Researcher: How does a nanobody grip a helical surface where greasy leucines and methionine lie among acidic and basic side chains? That is the problem posed by this HEPN domain-containing protein from a Candidatus Gottesmanbacteria bacterium.

The target sequence is: MNTYIALSSLAMDLDRVSIGLYRKSYKMADRFAEEALKRRREIDGKKVKPYIVKLLGDMERSLKSADNDRKAEDTLMYSTLFQNAALAIK

The starting nanobody is: QVQLQESGGGLVQAGGSLRLSCAASGSISSNYAMGWYRQAPGKQRELVAVIVYGYPVYADSVKGRFTISRDNAKNTVYLQMDSLRPEDTAVYYCNARSLTRPAEGYWGQGTQVTVSS

Predicted structure:
């Protein structure tokens, strides 16, 4: 998997988690959270800067939280962060 | 417990500049993302800029016009806003959010930025 594509796909999945949580569409949010975790596993940590590796771990921790309001805010932030990281690789 | 206090908002003409400041009352560790969100009337709150682990990240709509910076010694984050447009009009909120403890986060009260045409 191309690292740019994996990070961009992750960012897109996280944006959909945030939207789903904001709309209280929890089944949608859960589905895209699972897709986000799948995309996370496809990212080779050797091909990104160390701070991105830390953020990937922090993002995983946030997705496991039961606090949906905070998770909606977190996933918006992580979506933006990983999209910016993807563009920086390109 | 941390309190965030924004300052520097106001009224400015299109093309002008403003500098927002957000001072934290307590110690904020390096594992917090700090930055700015904004909310216009009738719209959802959106991310503007954030510093995470020292790296600035920007929304596409503000890239090249806004600059975020952080002074860890002063527990303060700044947003320099240049080339302001009427669509930048919003309440700007400072945010500090733990990257390792997802339920832990702090919001400021907000500062109004109004850009007249």
């Amino acid at each position: 998997m191309n690292t740019y594509i994996a990070l961009s796909s992750l960012a897109m999945d996280l944006d959909r988690v945030s939207i789903g949580l904001y709309r209280k569409s929890y089944k949608m949010a859960d589905r895209f959270a699972e897709e986000a975790l799948k995309r996370r596993r496809e990212i080779d940590g050797k091909k990104v800067k160390p701070y991105i590796v830390k953020l990937l771990g922090d993002m995983e921790r946030s997705l496991k939280s039961a606090d949906n309001d905070r998770k909606a805010e977190d996933t918006l932030m992580y979506s933006t962060l990983f999209q910016n990281a993807a563009l920086a690789i390109k | 417990q941390v309190q965030l206090q924004e300052s520097g908002g106001g009224l400015v003409q299109a093309g002008g500049s403003l500098r927002l400041s957000c001072a934290a009352s307590g110690s904020i560790s390096s594992n917090y993302a700090m930055g700015w969100y904004r909310q216009a009337p009738g719209k959802q709150r959106e991310l503007v800029a954030v510093i995470v682990y020292g790296y600035p990240v920007y929304a596409d709509s503000v890239k090249g016009r806004f600059t975020i910076s952080r002074d860890n010694a002063k527990n303060t984050v700044y947003l320099q806003m240049d080339s302001l447009r009427p669509e930048d009009t919003a309440v700007y909120y400072c945010n500090a959010r733990s990257l390792t403890r997802p339920a832990e986060g702090y919001w400021g009260q907000g500062t109004q930025v109004t850009v007249s045409s």

Modeller: Every structure and outcome here is a prediction, with no measured affinity behind it. Numbering runs sequentially along each chain, not by an antibody scheme. Each variant alters the nanobody and is compared with the current lead, initially the starting design.

Researcher: Which direction does binding move with A33D, Y55H and R97F?

Modeller: Sharply downward, by prediction. In the lead, CDR3 Arg97 forms salt bridges with the target's Glu73 and Asp74, CDR2 Tyr55 rests on target Tyr51, and CDR1 Ala33 grazes target Met77. The variant has no reliable pose. Phenylalanine cannot pair with acids, a plausible cost, though the replacements cannot be separated.

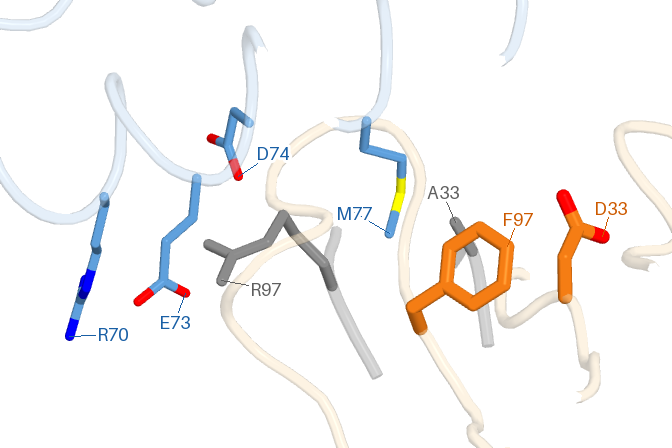
R97F and A33D beside target Arg70, Glu73, Asp74 and Met77, with old side chains gray, new ones orange and target residues blue. In every panel, a dashed line is a polar contact in that particular model; the text goes by what most predictions agree on, which may be fewer bonds.

Researcher: Are R97Y, P102E and A103W likely to strengthen binding?

Modeller: No, they probably weaken it greatly, and the placement becomes uncertain. Besides removing the charge at 97, they alter CDR3 where Pro102 lies against target Arg61 and Ala103's backbone hydrogen-bonds to target Arg70. Tryptophan may be too bulky there.

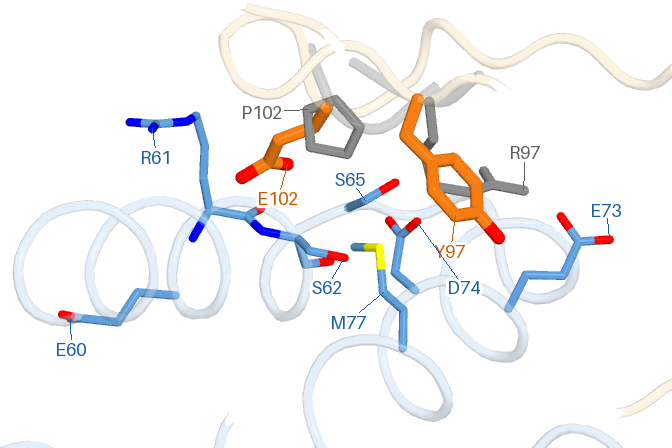
R97Y and P102E laid onto the earlier design's pose, near target Arg61, Glu73 and Asp74.

Researcher: Do R97M, T100D and P102H weaken or strengthen the association?

Modeller: They are predicted to weaken it, leaving no dependable pose. Methionine is long and flexible like arginine but cannot make its salt bridges. The binder's Thr100 only skims target Arg61, and nothing shows that an aspartate there compensates.

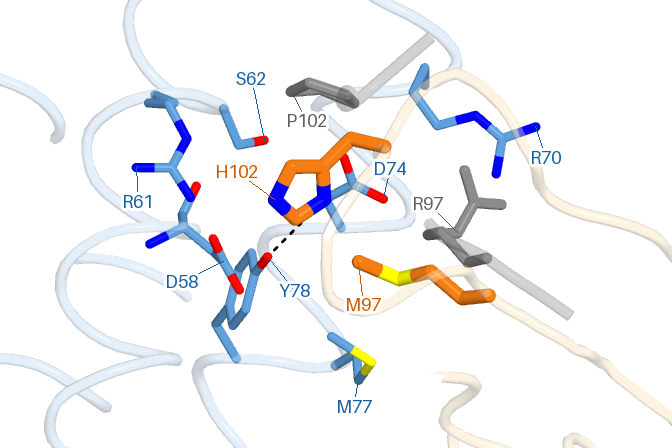
R97M and P102H near target Arg61, Arg70, Asp74 and Met77.

Researcher: Which way does binding go with R97E, L99I and P102D?

Modeller: Downward, in the prediction, with the pose unresolved. Glutamate would put negative charge beside the target's Glu73 and Asp74, so repulsion is a reasonable guess. Isoleucine also reshapes the spot where CDR3 Leu99 leans on target Asp58 and Tyr78.

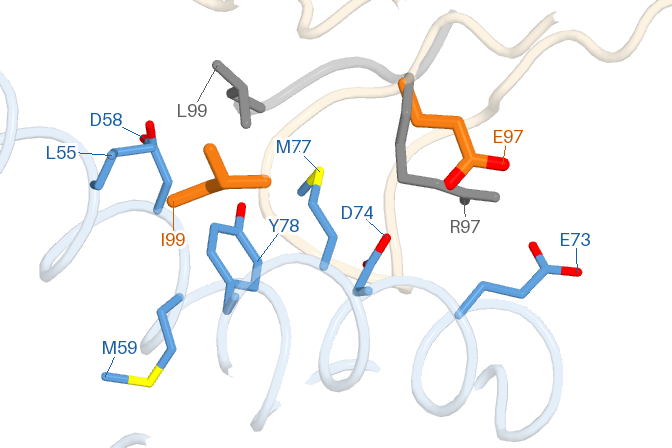
L99I and R97E laid onto the earlier design's pose, near target Asp58, Glu73, Asp74 and Tyr78.

Researcher: Would V52I, Y58T and L99I strengthen binding?

Modeller: No, they probably weaken it. In CDR2, Ile52 keeps valine's contacts with target Leu55 and Leu81, and Thr58 adds a backbone hydrogen bond to target Asn84. But Ile99 loses target Tyr78, and the binder's Arg97 stops packing on target Glu73. Isoleucine branches nearer the backbone than leucine, which may shorten its reach.

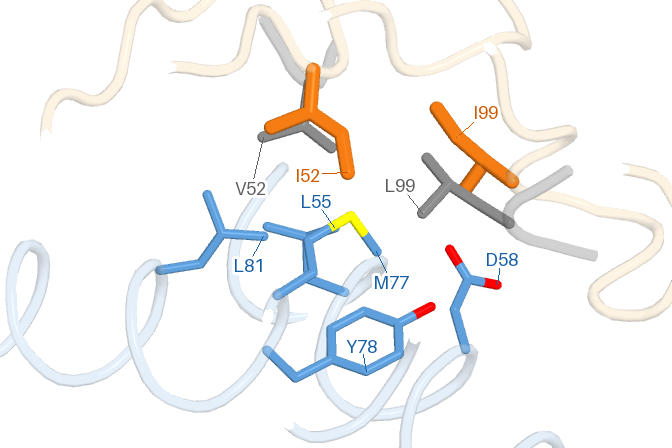
L99I and V52I with target Leu55, Asp58, Tyr78 and Leu81.

Researcher: Does the variant with R97H, L99S and A103G associate more weakly or more strongly?

Modeller: More weakly, as modelled, and without a trustworthy pose. Histidine is shorter than arginine and mostly neutral, serine offers little of leucine's packing surface, and glycine may loosen the backbone that bonds to target Arg70. Any could contribute.

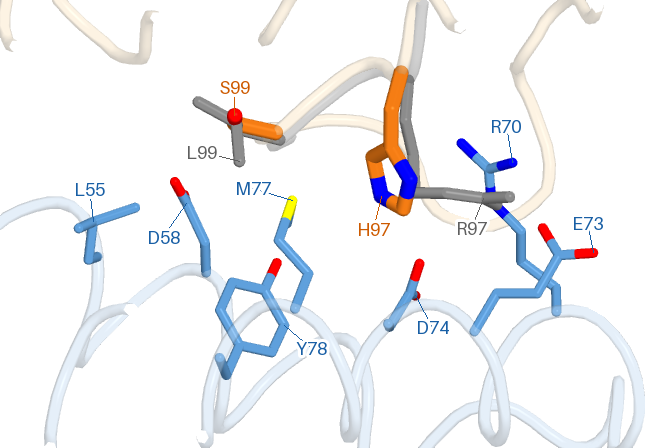
R97H and L99S near target Asp58, Glu73, Asp74 and Tyr78.

Researcher: Where does binding move with V52I, R97Y and G105D?

Modeller: Far downward, the prediction says, and no clear pose emerges. CDR3 Gly105 only brushes target Arg70, so the obvious casualty is Arg97's pairing with the target's acids. That is an inference, since Arg97 is not replaced alone.

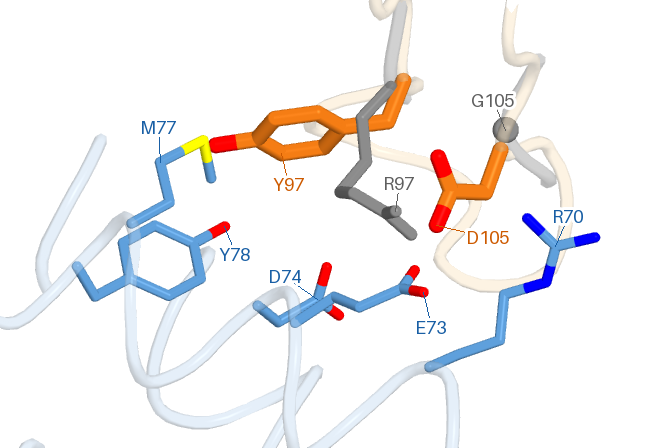
R97Y and G105D laid onto the earlier design's pose, near target Arg70, Glu73 and Asp74.

Researcher: Is binding likely to gain from Y55Q, T100V and A103V?

Modeller: No, the effect is probably neutral. Gln55 still lies against target Tyr51, and Val100 skims target Arg61 as threonine does. Val103 trades the backbone bond to target Arg70 for packing on target Asp67. The starting design remains the lead.

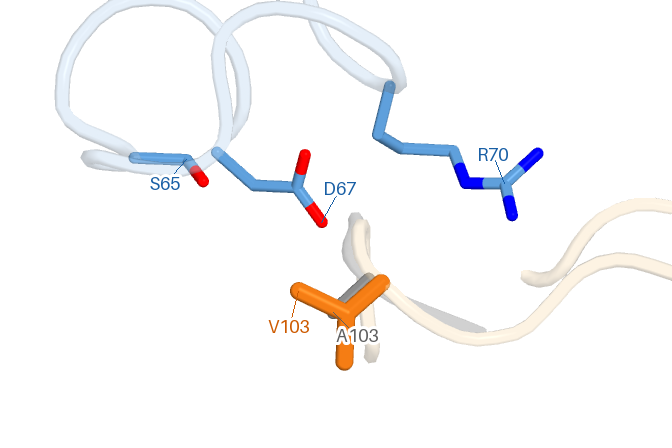
A103V with target Ser65, Asp67 and Arg70.

Researcher: Do Y53V, G105R and Y106D weaken or strengthen the complex?

Modeller: They are expected to weaken it severely, with no settled pose. CDR2 Tyr53 lies across the target's Tyr51, Lys54 and Leu55 and hydrogen-bonds to its Asp58. Valine has neither that reach nor a hydroxyl. Arg105 might also repel target Arg70, while the binder's Tyr106 has no steady contact to lose.

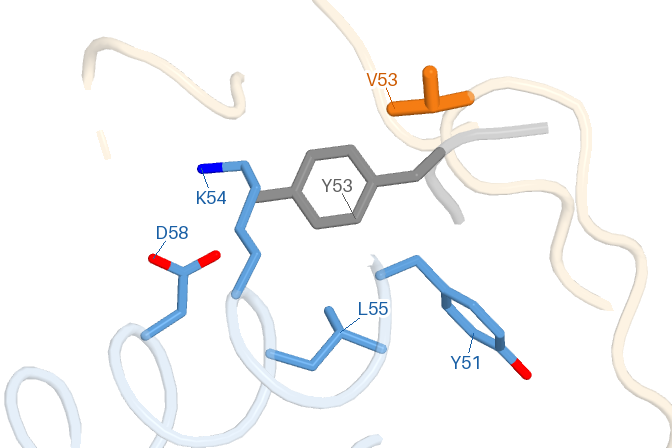
Y53V with target Tyr51, Lys54, Leu55 and Asp58.

Researcher: Which direction does binding take with L99P?

Modeller: Downward, by prediction, and the pose becomes doubtful. This replacement stands alone, so the loss belongs to it. Proline restricts the backbone and has less reach than the leucine that spans target Asp58 and Tyr78, and either feature may unsettle this version of CDR3.

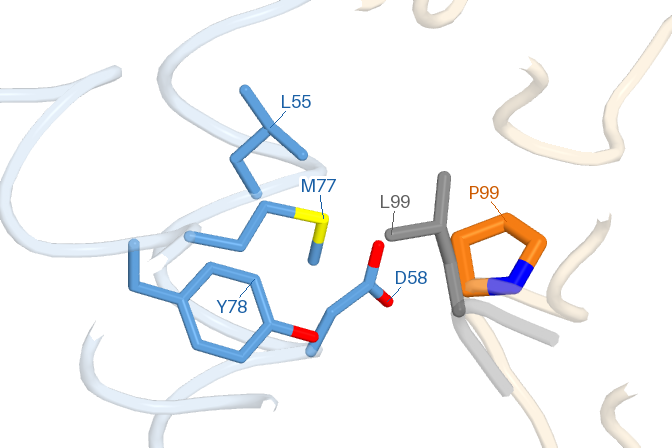
L99P with target Leu55, Asp58, Met77 and Tyr78.

Researcher: Is Y55E likely to strengthen binding?

Modeller: No, it is probably neutral. Glutamate still rests on target Tyr51, although the binder's framework Leu47 loses its contact with target Met77. Together with the glutamine variant, this suggests that position 55 needs no aromatic ring.

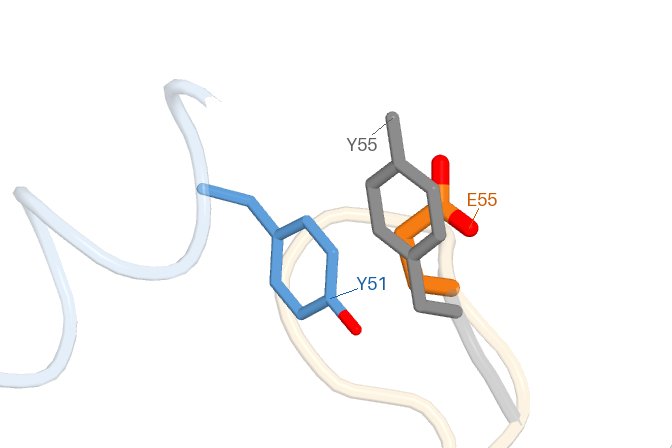
Y55E beside target Tyr51.

Researcher: Do V52P, V57K and L99W loosen or tighten the association?

Modeller: They loosen it greatly in the prediction, which finds no convincing pose. In the lead, CDR2 Val52 and Val57 both touch target Leu81, with Val57 also meeting target Thr80 and Asn84. Lysine brings charge to that largely nonpolar patch, proline may distort CDR2, and tryptophan may crowd CDR3.

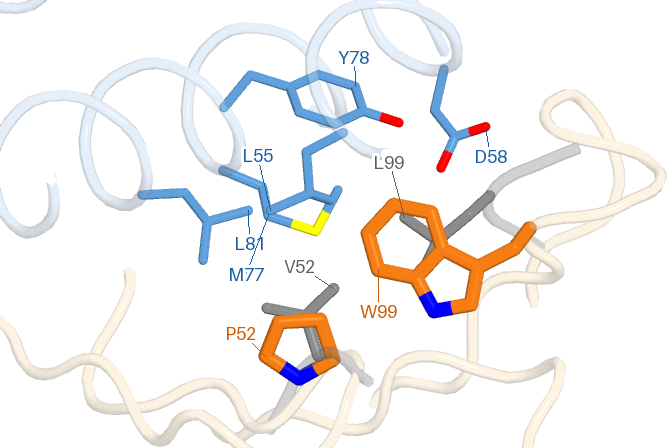
L99W and V52P laid onto the earlier design's pose, near target Leu55, Asp58, Tyr78 and Leu81.

Researcher: Which way does R101N move binding?

Modeller: Upward, by prediction, so this becomes the current lead. CDR3 Arg101 has no steady contact, and asparagine merely grazes target Arg70. Elsewhere, the binder's Val50 gains packing on target Met77 and its Arg97 on target Arg70, while its Leu47 and Val57 let go of target Thr80 and Asn84, respectively. Removing positive charge near the target's arginines may help, but direct contacts explain little.

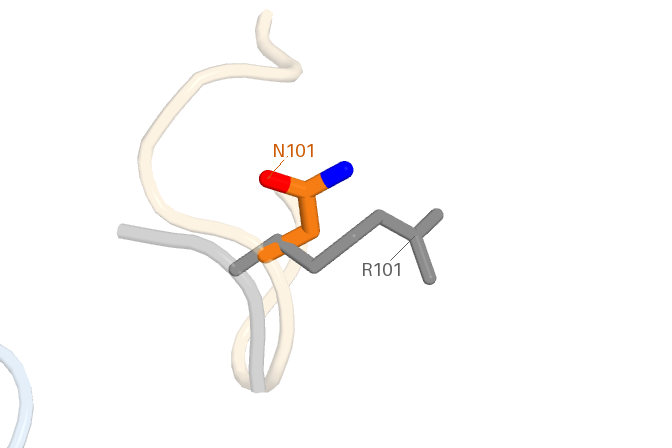
R101N, with no target residue close enough to be drawn.

Researcher: Are V52I, P56T and G105D likely to strengthen binding?

Modeller: Yes, likely by a large margin, and they are carried forward. Ile52 keeps target Leu81 but loses Leu55, Thr56 skims target Leu81 and Asn84, and Asp105 only brushes target Arg70. The clearer gains are in the binder's framework, where Tyr37 packs on target Glu73 and Arg45 forms a salt bridge with it, although Arg97 leaves target Met77. The nanobody may be seating better overall, but no single replacement can take the credit.

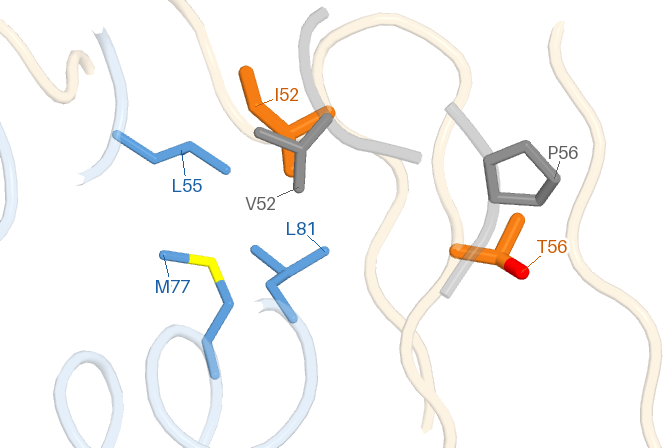
V52I and P56T with target Leu55, Met77 and Leu81.

Researcher: Does Y53P weaken or strengthen the association?

Modeller: It weakens it drastically, as computed, and leaves no credible pose. This lone replacement removes the ring lying on target Tyr51, Lys54 and Leu55, along with the hydrogen bond to target Asp58. Proline may also bend CDR2, so not all the damage need come from lost contacts.

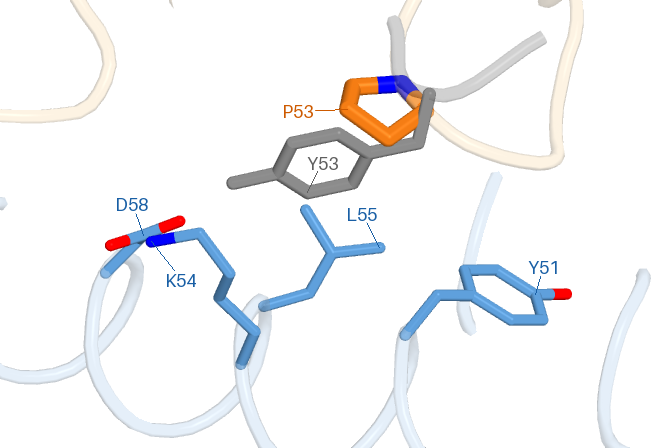
Y53P laid onto the earlier design's pose, near target Tyr51, Lys54, Leu55 and Asp58.

Researcher: Which direction does binding move with Y53N, Y55F and D105G?

Modeller: Steeply downward, in the prediction, with the placement unclear. Asparagine can hydrogen-bond but cannot cover the target helix as Tyr53 does. Given the tolerance seen at 55, I suspect position 53, although reverting Asp105 could contribute.

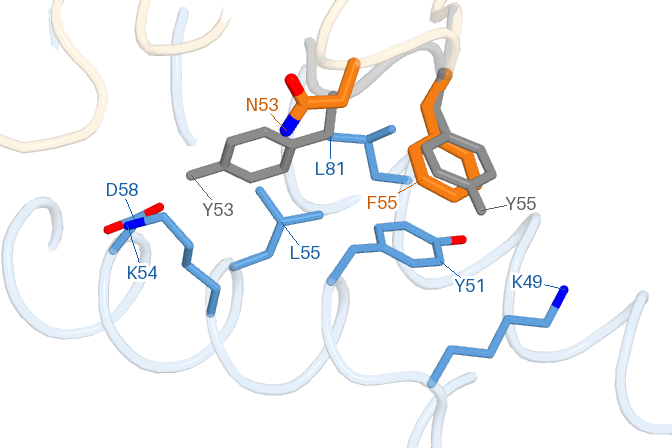
Y53N and Y55F laid onto the earlier design's pose, near target Tyr51, Lys54, Leu55 and Asp58.

Researcher: Would R97K, P102L and D105T strengthen binding?

Modeller: No, they probably weaken it greatly. Lys97 keeps the salt bridges to target Glu73 and Asp74, Leu102 keeps proline's contacts with target Arg61 and Arg70, and Thr105 packs on that Arg70. Yet the pose shifts. Despite added packing elsewhere, the binder's Tyr37 and Arg45 lose target Glu73, and its Val50 loses target Met77. Keeping the charge at 97 is apparently not enough.

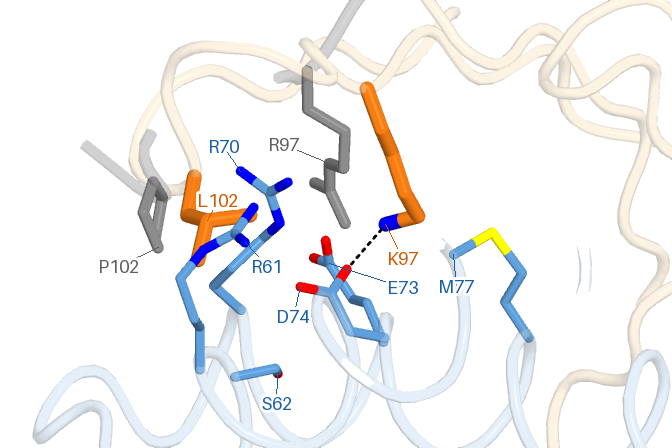
R97K and P102L with target Arg61, Arg70, Glu73 and Asp74.

Researcher: Do V50T, Y53F and L99P weaken or strengthen the association?

Modeller: They are predicted to weaken it. CDR2 Thr50 still touches target Met77. Phe53 keeps target Lys54 and Leu55 but loses Tyr51 and, lacking a hydroxyl, the bond to Asp58. Pro99 retains target Asp58 while giving up Met77, Tyr78 and a backbone bond to Arg61. The binder's Ile52 also leaves target Leu81, so several losses could share the blame.

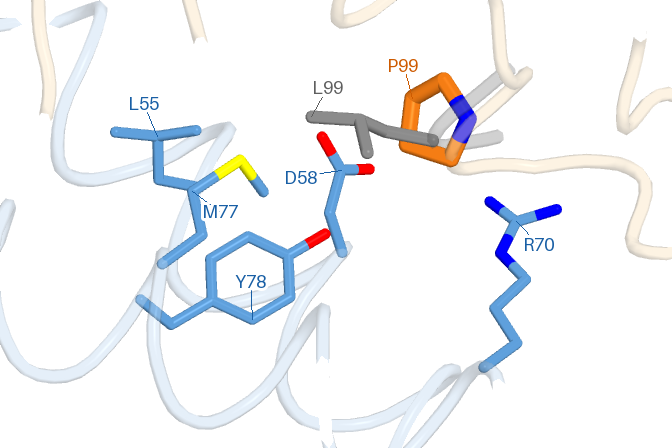
L99P near target Leu55, Asp58, Arg70, Met77 and Tyr78.

Researcher: Which way does binding go with L99P, T100H and P102Q?

Modeller: Upward, by prediction, making this the current lead. Pro99 again loses target Met77 and Tyr78, but keeps Asp58 and the backbone bond to Arg61. His100 makes only glancing contact. Gln102 moves its packing from target Arg61 to Ser65, still bonding to Arg70 through the backbone. The binder's Ile52 exchanges target Leu81 for Leu55 and Met77, its Tyr53 leaves target Tyr51, and its Asp105 comes near the like-charged target Asp67. The contacts do not fully explain the gain. Perhaps the loop accommodates proline at 99 once the one at 102 is gone.

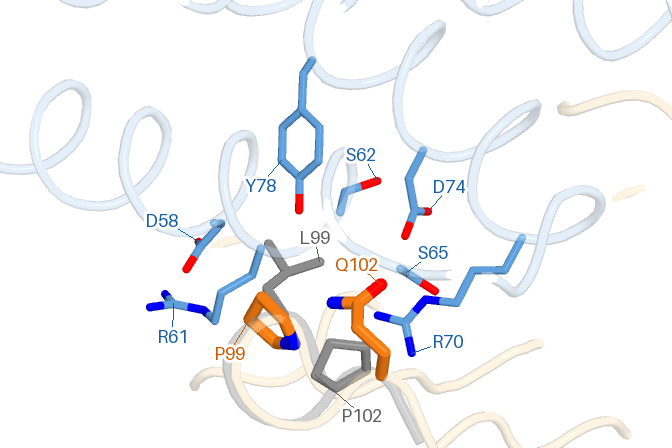
L99P and P102Q with target Asp58, Arg61, Ser65 and Arg70.

Researcher: Which design comes out best overall?

Modeller: That one, carrying V52I, P56T, L99P, T100H, R101N, P102Q and G105D. It is predicted to bind far better than the start, with a confidently modelled interface.

Its sequence is: QVQLQESGGGLVQAGGSLRLSCAASGSISSNYAMGWYRQAPGKQRELVAVIIYGYTVYADSVKGRFTISRDNAKNTVYLQMDSLRPEDTAVYYCNARSPHNQAEDYWGQGTQVTVSS

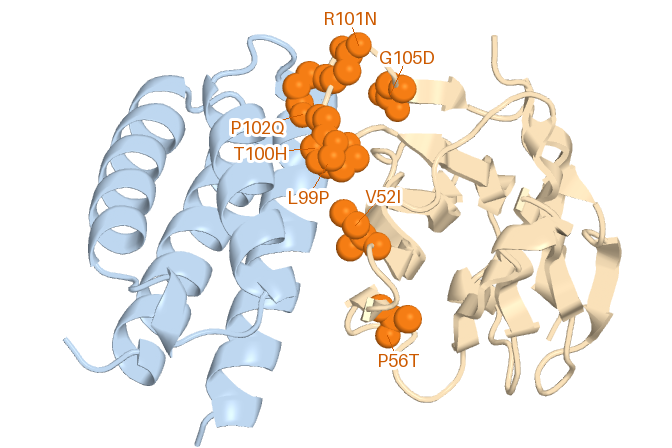
The whole final complex, with the target pale blue, the binder pale orange and side chains that differ from the start as orange spheres.

Researcher: So what does this target want from a binder?

Modeller: The predictions favor tyrosine at 53, its ring on target Lys54 and Leu55 and its hydroxyl toward Asp58. They favor arginine at 97 against target Glu73 and Asp74, with framework Tyr37 and Arg45 also engaging that glutamate. Aliphatic side chains at binder positions 47, 50, 52 and 57 cover the target's patch of Leu55, Met77 and Leu81, while the CDR3 backbone hydrogen-bonds to target Arg61 and Arg70.

Binder position 55 tolerates polar side chains, asparagine is preferred to arginine at 101, and proline at 99 depends on its surroundings. The predictions argue against shrinking Tyr53 or removing its hydroxyl, replacing Arg97, and putting charge into the aliphatic patch, although most of that evidence comes from combined replacements.